The target is mitochondrial glutaredoxin-2 from Pteriomorphia.

Target sequence: MGLSSSRVPATLNHPQAKFVQQAVAQNCVVIFSKTTCPFCVQTKEIFRNLGIPYAAVELNNHPQGPEIQNYLADVTQARTVPRVFINGNCIGGASDTKTLHKSGQLLDLVGKCHNPQVEQVRS

Starting nanobody, numbered sequentially along the chain: QVQLQESGGGLVQAGGSLTLSCAVSGLTISNAFVGWFRQAPGKEREFVAAINGRIGLTYYTDSVKGRFTISRDNAKNTVFLQMNSLKPEDTAVYYCAARRIGYGNFDTTEEGMDYWGQGTQVTVSS

This is the structural model for those sequences.
Amino acid sequence: MGLSSSRVPATLNHPQAKFVQQAVAQNCVVIFSKTTCPFCVQTKEIFRNLGIPYAAVELNNHPQGPEIQNYLADVTQARTVPRVFINGNCIGGASDTKTLHKSGQLLDLVGKCHNPQVEQVRS
Amino acid sequence: QVQLQESGGGLVQAGGSLTLSCAVSGLTISNAFVGWFRQAPGKEREFVAAINGRIGLTYYTDSVKGRFTISRDNAKNTVFLQMNSLKPEDTAVYYCAARRIGYGNFDTTEEGMDYWGQGTQVTVSS
Repeated sequence: MGLSSSRVPATLNHPQAKFVQQAVAQNCVVIFSKTTCPFCVQTKEIFRNLGIPYAAVELNNHPQGPEIQNYLADVTQARTVPRVFINGNCIGGASDTKTLHKSGQLLDLVGKCHNPQVEQVRS
Repeated sequence: QVQLQESGGGLVQAGGSLTLSCAVSGLTISNAFVGWFRQAPGKEREFVAAINGRIGLTYYTDSVKGRFTISRDNAKNTVFLQMNSLKPEDTAVYYCAARRIGYGNFDTTEEGMDYWGQGTQVTVSS
């Protein structure tokens, strides 16, 4: 578990592990989300208003959404959306993102990313 | 009618320095993500550096870190790229690009940039 439990472990043989690992490696900010979730919208607004790029994976529109959500629950210890990753590390959900934003720590985490690029994450 | 005008390109010897400027009109750079991209002959256009005008974060591709510095002057609404220790592989047309912060899906790749300049040639001779 430890501090590295927020990372996506390469050793898990889950069907969606490669997909999740690629998404979080290729993008500074990844939000695993559902389009109908108000907390997901609020979380996206934080990053949008800061001008910080993010990739969103909409689990309710993804053919493997339930499997992705199961994998995320196993590796992050929470099934809820949003599940937010910065620089490959899970920072938690909407309340965690808000707390980090209010304290200024969100910008410190994003500042460790080297590229602002957003890769389109296909369903 | 957002316009981006690059200047400062030219011919320089390897190891030399150039400063590129991107003068922006129609868009306040403190509300924009402003970046530099470059395209060498026969290659795809690639990201070089960017500044998030709202929060001041800067970004650099690995091959230019420690050599290039992006900066801005809000009073002149201008973004600069200071290029030091230039190498022949830095030879390219350099483009300024920008997008507004706070609107739409935020994508800072080439495909997500709303506005582009005409480009300025940088040639580094050995």

Nothing here has been measured, and all structures and effects on binding are a model's predictions.

## Design 1: N52W and T109I

With N52W in CDR2 and T109I in CDR3, the nanobody ranks far worse than the starting design, which remains the parent sequence. In the parent, Asn52 hydrogen-bonds to the backbone of target Leu50 and Gly51, where a helix gives way to a loop, and Thr109 rests against target Gln117. The variant cannot be placed reliably. Tryptophan is probably too bulky to reproduce asparagine's close backbone contacts, though T109I may contribute.

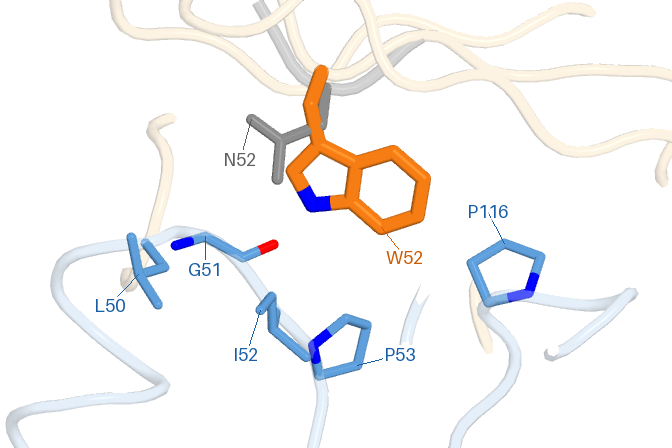
N52W is overlaid on the parent pose near target Leu50, Gly51, Ile52, Pro53 and Pro116, with the old side chain gray, the new one orange and target residues blue. Dashes in these pictures mark polar contacts in a single prediction; the discussion ignores those that don't recur across predictions.

## Design 2: F33V and R54E

F33V and R54E together are predicted to be severely damaging. The parent's Phe33, in CDR1, lies against target Pro116, while its Arg54 hydrogen-bonds to the backbone of target Asn49. No dependable pose emerges, so the explanation is an inference: valine has less reach than phenylalanine, and glutamate cannot donate a hydrogen bond as arginine does.

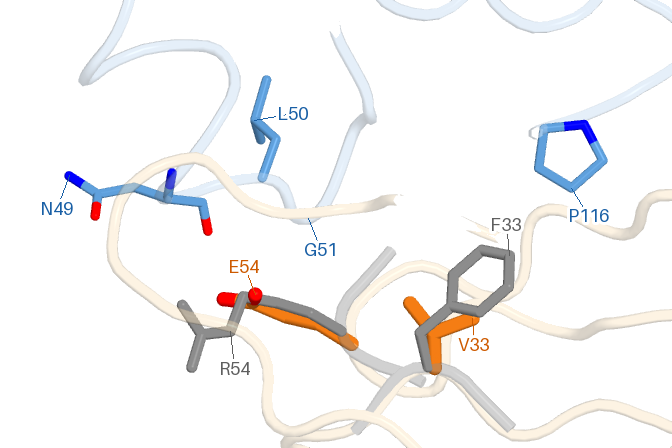
R54E and F33V are overlaid on the parent pose beside target Asn49, Leu50, Gly51 and Pro116.

## Design 3: N52I and D107T

The modelled interaction gets much weaker with N52I and D107T, and the binding geometry becomes uncertain. Binder Asp107 only grazes target Val118 in the parent, which makes position 52 the likelier cause. Isoleucine is near asparagine in size, but its side chain cannot hydrogen-bond to target Leu50 and Gly51, so polarity seems to matter here.

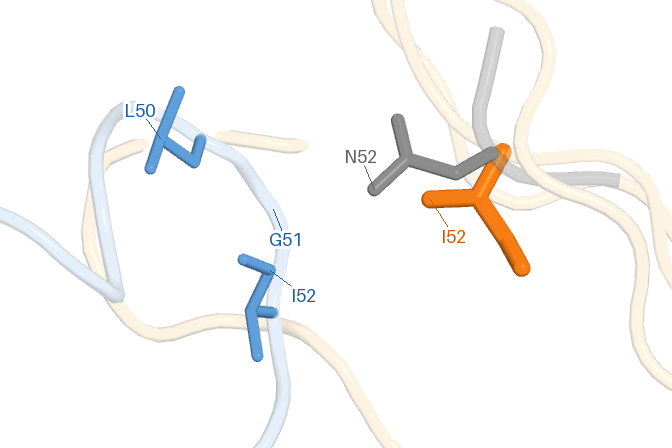
N52I is overlaid on the parent pose next to target Leu50, Gly51 and Ile52.

## Design 4: L57F and F106I

Combining L57F in CDR2 with F106I in CDR3 gives a design that ranks better. Leu57 contacts target Gly111, whereas the broader Phe57 also covers Leu107 and Val110 on the same target helix. The smaller Ile106 keeps Phe106's contacts with target Gly51 and Pro53 but gives up target Ile52.

The nanobody shifts, so that its Phe47 and Tyr59 leave target Pro116 and the Gly104 backbone loses its hydrogen bond to target Arg48. Wider hydrophobic coverage of the helix may outweigh these losses, but neither substitution is tested alone. Both enter the parent sequence.

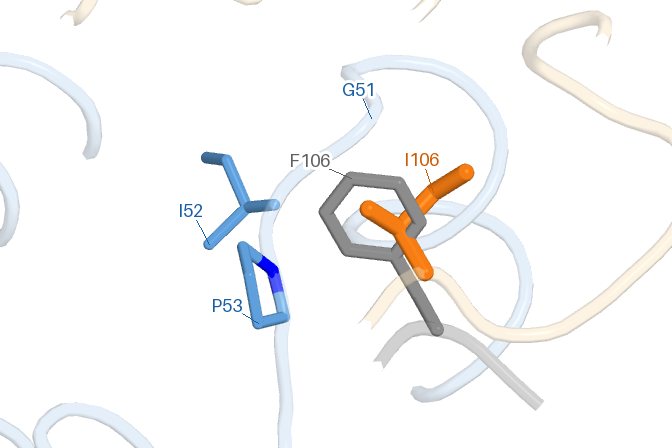
F106I is shown with target Gly51, Ile52 and Pro53.

## Design 5: F57L and N105D

The reversion F57L, paired with N105D, ranks far worse and yields no trustworthy pose. It removes the ring that covers the target helix and alters binder Asn105, which both hydrogen-bonds to and leans on target Tyr54. Aspartate keeps asparagine's shape but replaces a hydrogen-bond donor with a negative charge. Either change could explain the result.

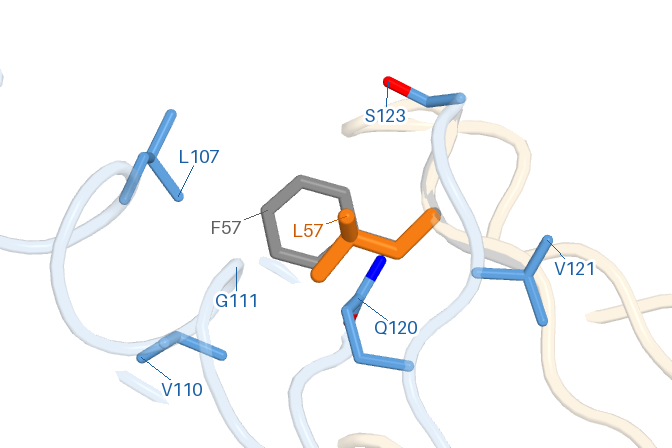
F57L is overlaid on the parent pose, with target residues including Leu107, Val110 and Gly111.

## Design 6: T58V and I101A

T58V with I101A is predicted to be very harmful. In the parent, Thr58 has no persistent contact with the target, while Ile101 in CDR3 sits against target Gly51. Glycine leaves its backbone open to a neighbouring side chain, and alanine may be too short to cover it. The variant has no reliable placement, so a role for the lost threonine hydroxyl remains possible.

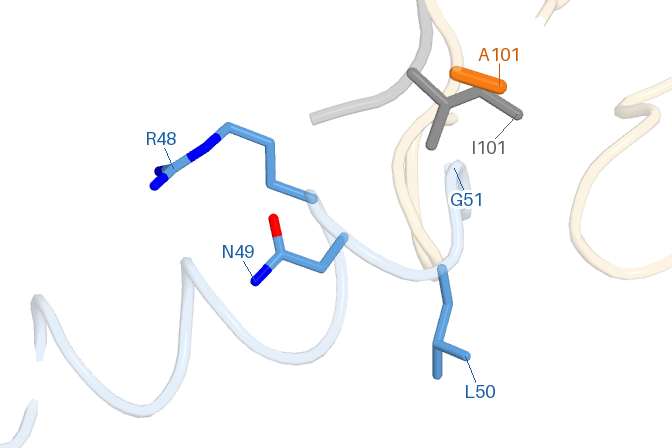
I101A is overlaid on the parent pose near target Arg48, Asn49, Leu50 and Gly51.

## Design 7: T58Y and Y59F

The adjacent CDR2 substitutions T58Y and Y59F make the modelled interaction much weaker. Binder Tyr59 now lies against target Pro53, a contact that phenylalanine could in principle keep, and Thr58 has no regular partner to lose. The old contacts do not explain this outcome, and the new pose is too uncertain to interpret.

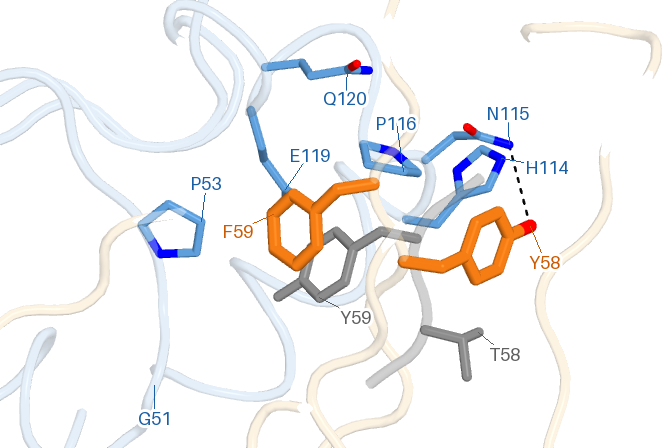
Y59F and T58Y are shown with target residues including Pro53, Asn115, Pro116 and Glu119.

## Design 8: F33I and F57I

A design carrying F33I and F57I ranks far below the parent sequence, with no convincing bound arrangement. The parent's Phe33 only brushes target Gly51, but its Phe57 spans target Leu107, Val110 and Gly111. Isoleucine branches close to the backbone and may fit that helix poorly. Phe33 could also be supporting the nanobody's own loops.

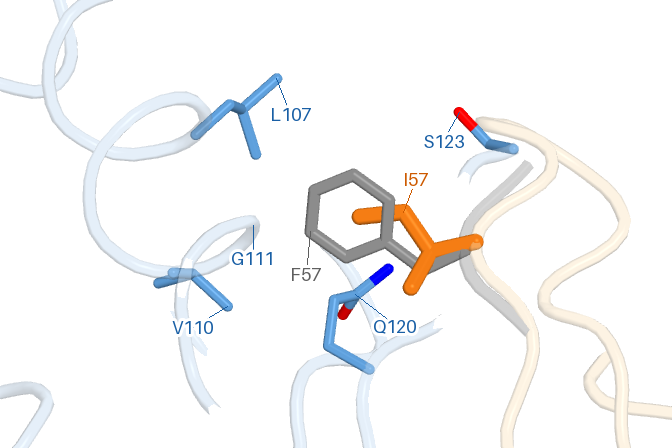
F57I is overlaid on the parent pose, with target residues including Leu107, Val110 and Gly111.

## Design 9: F33Y and N105G

Together, F33Y and N105G are predicted to be highly damaging. Tyrosine adds a hydroxyl to a ring that scarcely meets target Gly51, and glycine removes the side chain that engages target Tyr54. Losing that contact while making CDR3 more flexible is a plausible cause, although there is no reliable pose to confirm it.

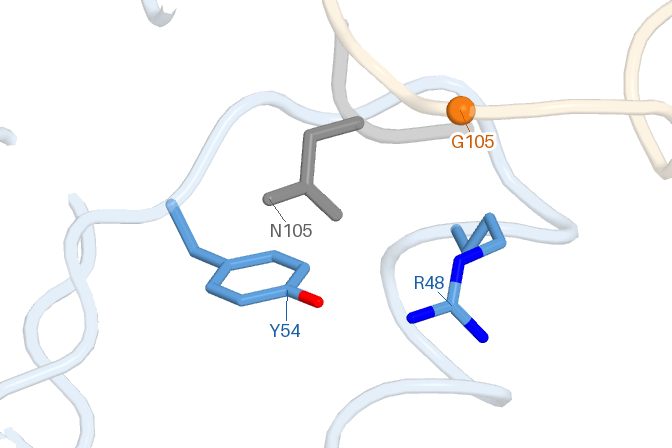
N105G is shown with target Arg48 and Tyr54.

## Design 10: F57L and Y103F

F57L with Y103F is predicted to be tolerated, ranking about level with the parent sequence, which is kept. Leu57 holds only target Val110 from the patch that Phe57 covers. Phe103 lightly touches target Arg48, where Tyr103 has no lasting contact. Elsewhere, binder Tyr59 gains target Pro116 and binder Asp107 gains target Val118, perhaps making up the difference.

Since leucine is acceptable at position 57 here, N105D becomes the stronger suspect in design 5, unless Y103F is compensating.

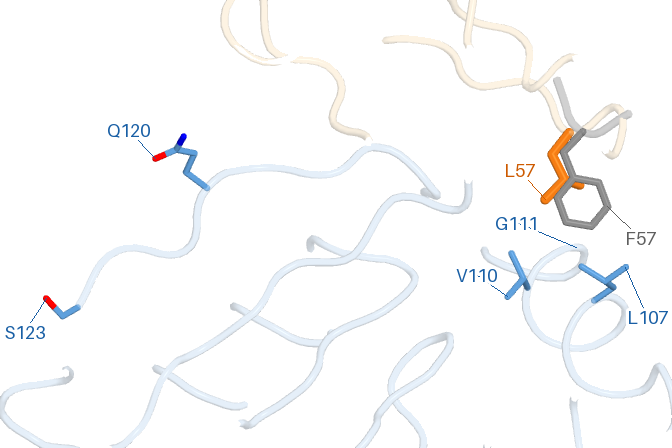
F57L is shown with target residues including Leu107, Val110 and Gly111.

## Design 11: F33Y and Y59I

Pairing F33Y with Y59I ranks far worse and leaves the pose unresolved. Isoleucine removes the binder ring that rests on target Pro53, and aromatic faces generally pair well with proline. However, F33Y also appears in design 9, so it could be harmful in both despite the parent's slight contact with target Gly51 at that position.

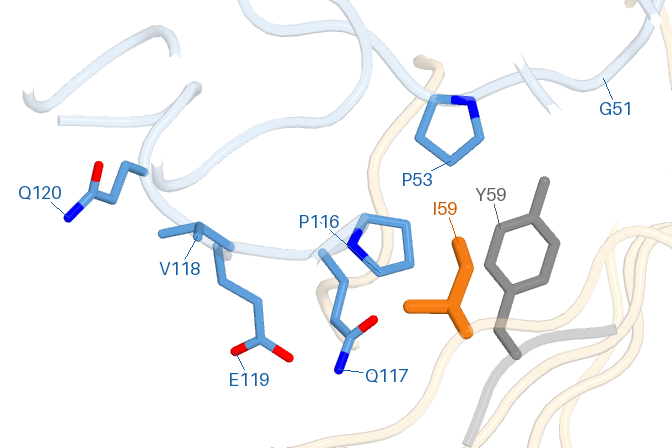
Y59I is shown with target residues including Gly51, Pro53, Pro116 and Gln117.

## Design 12: T58H and N105L

With T58H and N105L, the modelled interaction weakens sharply, and no credible pose is found. Histidine adds bulk where Thr58 makes no consistent contact. Leucine could still lie against target Tyr54 but cannot replace Asn105's hydrogen bond. Aspartate, glycine and leucine all lack the amide, which suggests that it matters, though each comes with a second substitution.

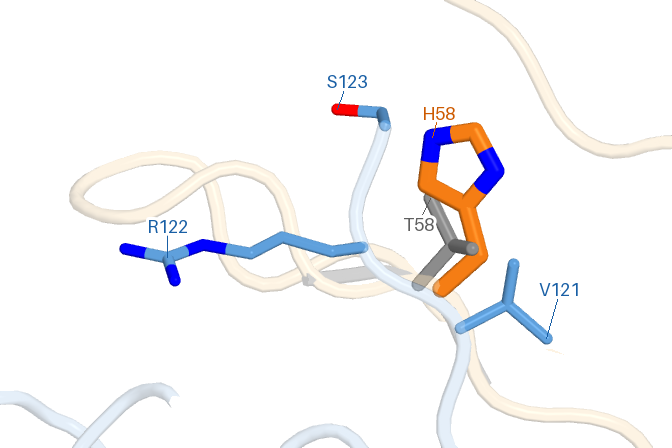
T58H is shown with target Val121, Arg122 and Ser123.

## Design 13: I55L and D107Q

I55L in CDR2 and D107Q in CDR3 are predicted to be advantageous, and both join the parent sequence. Leu55 retains Ile55's contacts with target Ile52 and Leu107 and adds target Leu50. Binder Gln107 stays peripheral, skimming target Pro53 and Tyr54 where aspartate skims only the proline.

The pose also moves, and binder Thr58 now hydrogen-bonds to the backbone of target Gln117. The gain could come from fuller hydrophobic packing, removal of a charge or this repositioning.

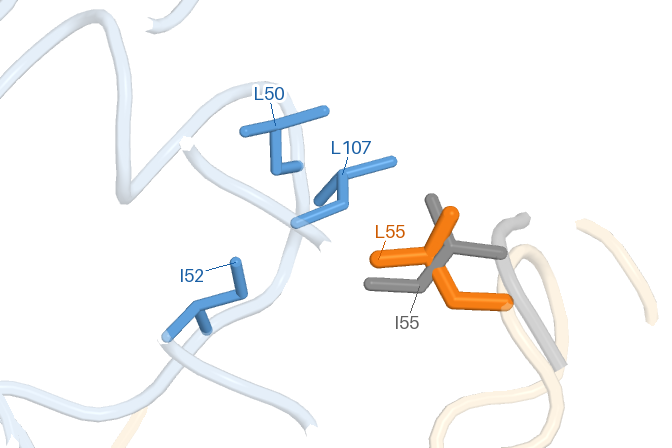
I55L is shown with target Leu50, Ile52 and Leu107.

## Design 14: L55I and T58L

The reversion L55I, together with T58L, ranks better and gives the next parent sequence. Ile55 lets go of target Leu50 while keeping target Ile52 and Leu107. Leu58 loses threonine's side-chain hydrogen bond but preserves the backbone-to-backbone bond with target Gln117, and it now lies against target Gln117 and Glu119. Both have methylene groups that can suit a leucine.

Elsewhere, binder Phe57 regains target Leu107, and framework Asp62 and Lys65 form hydrogen bonds to target His114, while a backbone bond from binder Gly102 to target Arg48 is lost. Leu58 is the likelier contributor, perhaps because position 58 now meets the target, as it did not in the parent of designs 6, 7 and 12.

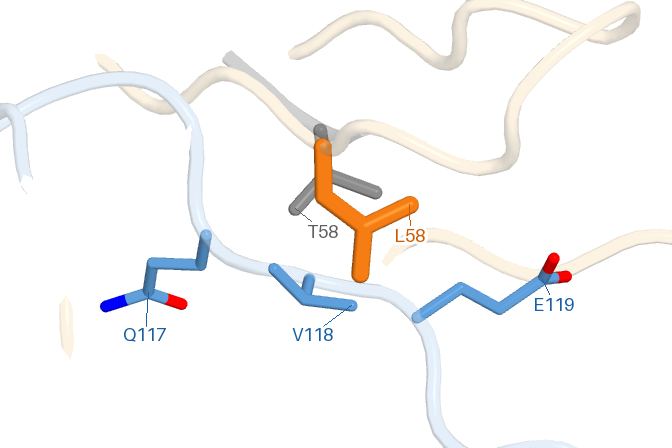
T58L is shown with target Gln117, Val118 and Glu119.

## Design 15: G104E and I106V

G104E and I106V, both in CDR3, make the modelled interaction stronger and are carried forward. Glu104, like the glycine before it, only grazes target Arg48, so there is no evidence of a salt bridge. Val106 keeps isoleucine's contacts with target Gly51 and Pro53. The backbone of binder Tyr103 gains a hydrogen bond to target Arg48, suggesting that the benefit comes indirectly, through the way the loop settles.

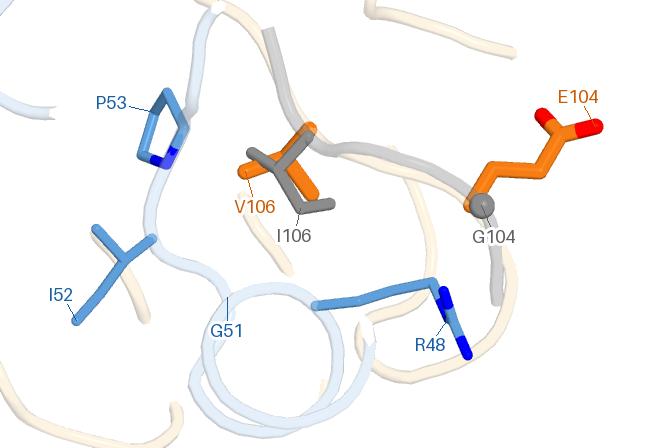
I106V and G104E are shown with target Arg48, Gly51, Ile52 and Pro53.

## Design 16: G56D and Y59T

G56D plus Y59T is predicted to be strongly harmful. The parent's Gly56 pairs backbone to backbone with target Glu119, and its Tyr59 contacts target Pro53, Asn115 and Pro116. The variant cannot be positioned with confidence. Aspartate may strain the CDR2 turn or repel the target glutamate, and threonine is probably too small to bridge the two target loops.

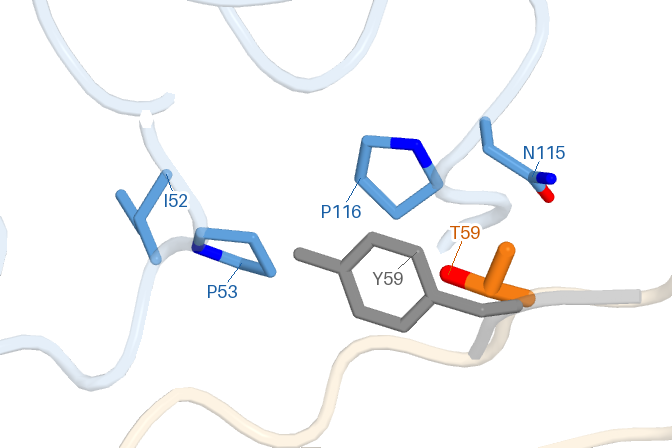
Y59T is overlaid on the parent pose near target Ile52, Pro53, Asn115 and Pro116.

## Design 17: G102Y and Q107W

The design with G102Y and Q107W ranks much worse and has no well-defined pose. In the parent, the Gly102 backbone again hydrogen-bonds to target Arg48, through that residue's main chain, and Gln107 makes only glancing contact with target Pro53. Tyrosine could obstruct the close approach that glycine allows, although tryptophan's bulk may also disturb CDR3.

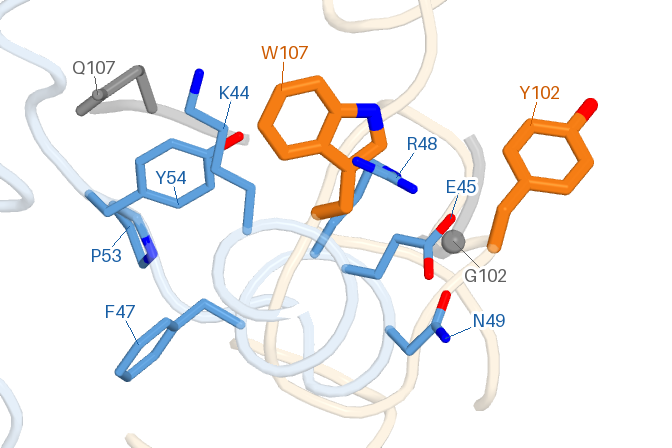
G102Y and Q107W are overlaid on the parent pose, with target residues including Arg48, Asn49, Pro53 and Tyr54.

## Design 18: N52S and R54P

N52S and R54P weaken the modelled interaction greatly, so the parent sequence stands. Its Asn52 and Arg54 hydrogen-bond to the target backbone from Asn49 to Gly51, with Asn52 also resting on that glycine. Serine may be too short to do the same, while proline has no donor and restricts the loop's shape. No reliable pose is available to separate these effects.

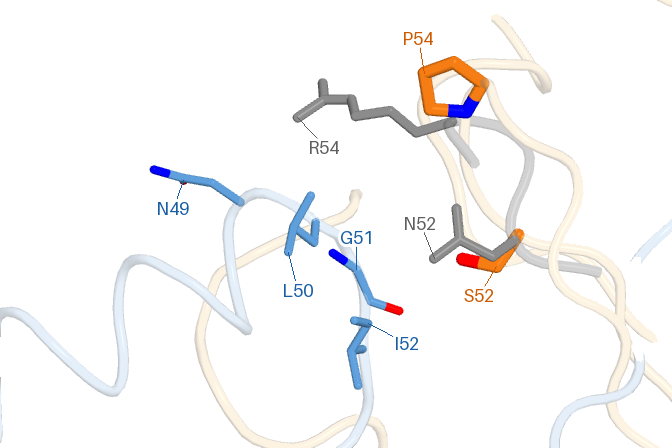
N52S and R54P are overlaid on the parent pose beside target Asn49, Leu50, Gly51 and Ile52.

## The final design

Design 15 is the best overall, ranking far better than the start with a confidently predicted interface. Its net substitutions are L57F, T58L, G104E, F106V and D107Q.

Final sequence: QVQLQESGGGLVQAGGSLTLSCAVSGLTISNAFVGWFRQAPGKEREFVAAINGRIGFLYYTDSVKGRFTISRDNAKNTVFLQMNSLKPEDTAVYYCAARRIGYENVQTTEEGMDYWGQGTQVTVSS

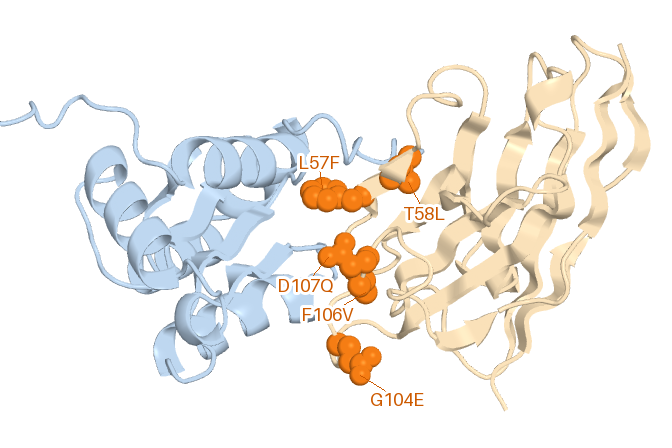
The final complex is shown with the target pale blue, the binder pale orange and the side chains that differ from the start as orange spheres.

## What this target wants from a binder

Along target Arg48 to Tyr54, the predictions favor hydrogen bonds to exposed backbone. These come from the polar side chains of binder Asn52, Arg54 and Asn105, while the main chain of binder Gly102 and Tyr103 engages target Arg48. Hydrophobic Phe33, Ile101 and Val106 on the binder cover target Gly51 and Pro53, and a small branched residue is enough at position 106.

Along target Leu107 to Glu119, they favor backbone pairing through binder Gly56 and Leu58, with leucine adding nonpolar contact. Binder position 57 suits phenylalanine, though leucine is tolerated in one pairing, and Tyr59 bridges the two target segments. Nearby, an aliphatic residue at binder position 55 meets target Ile52. The framework also takes part: Tyr60 contacts target Asn115 and Gln117, Asp62 and Lys65 hydrogen-bond to target His114, and Arg72 forms a salt bridge with target Glu119.

The predictions disfavor replacing the binder's donors at 52, 54 and 105, adding side chains at Gly56 or Gly102, shortening Ile101, and changing Phe33 or Tyr59. Because every substitution is tested as part of a pair, each of these preferences remains an inference.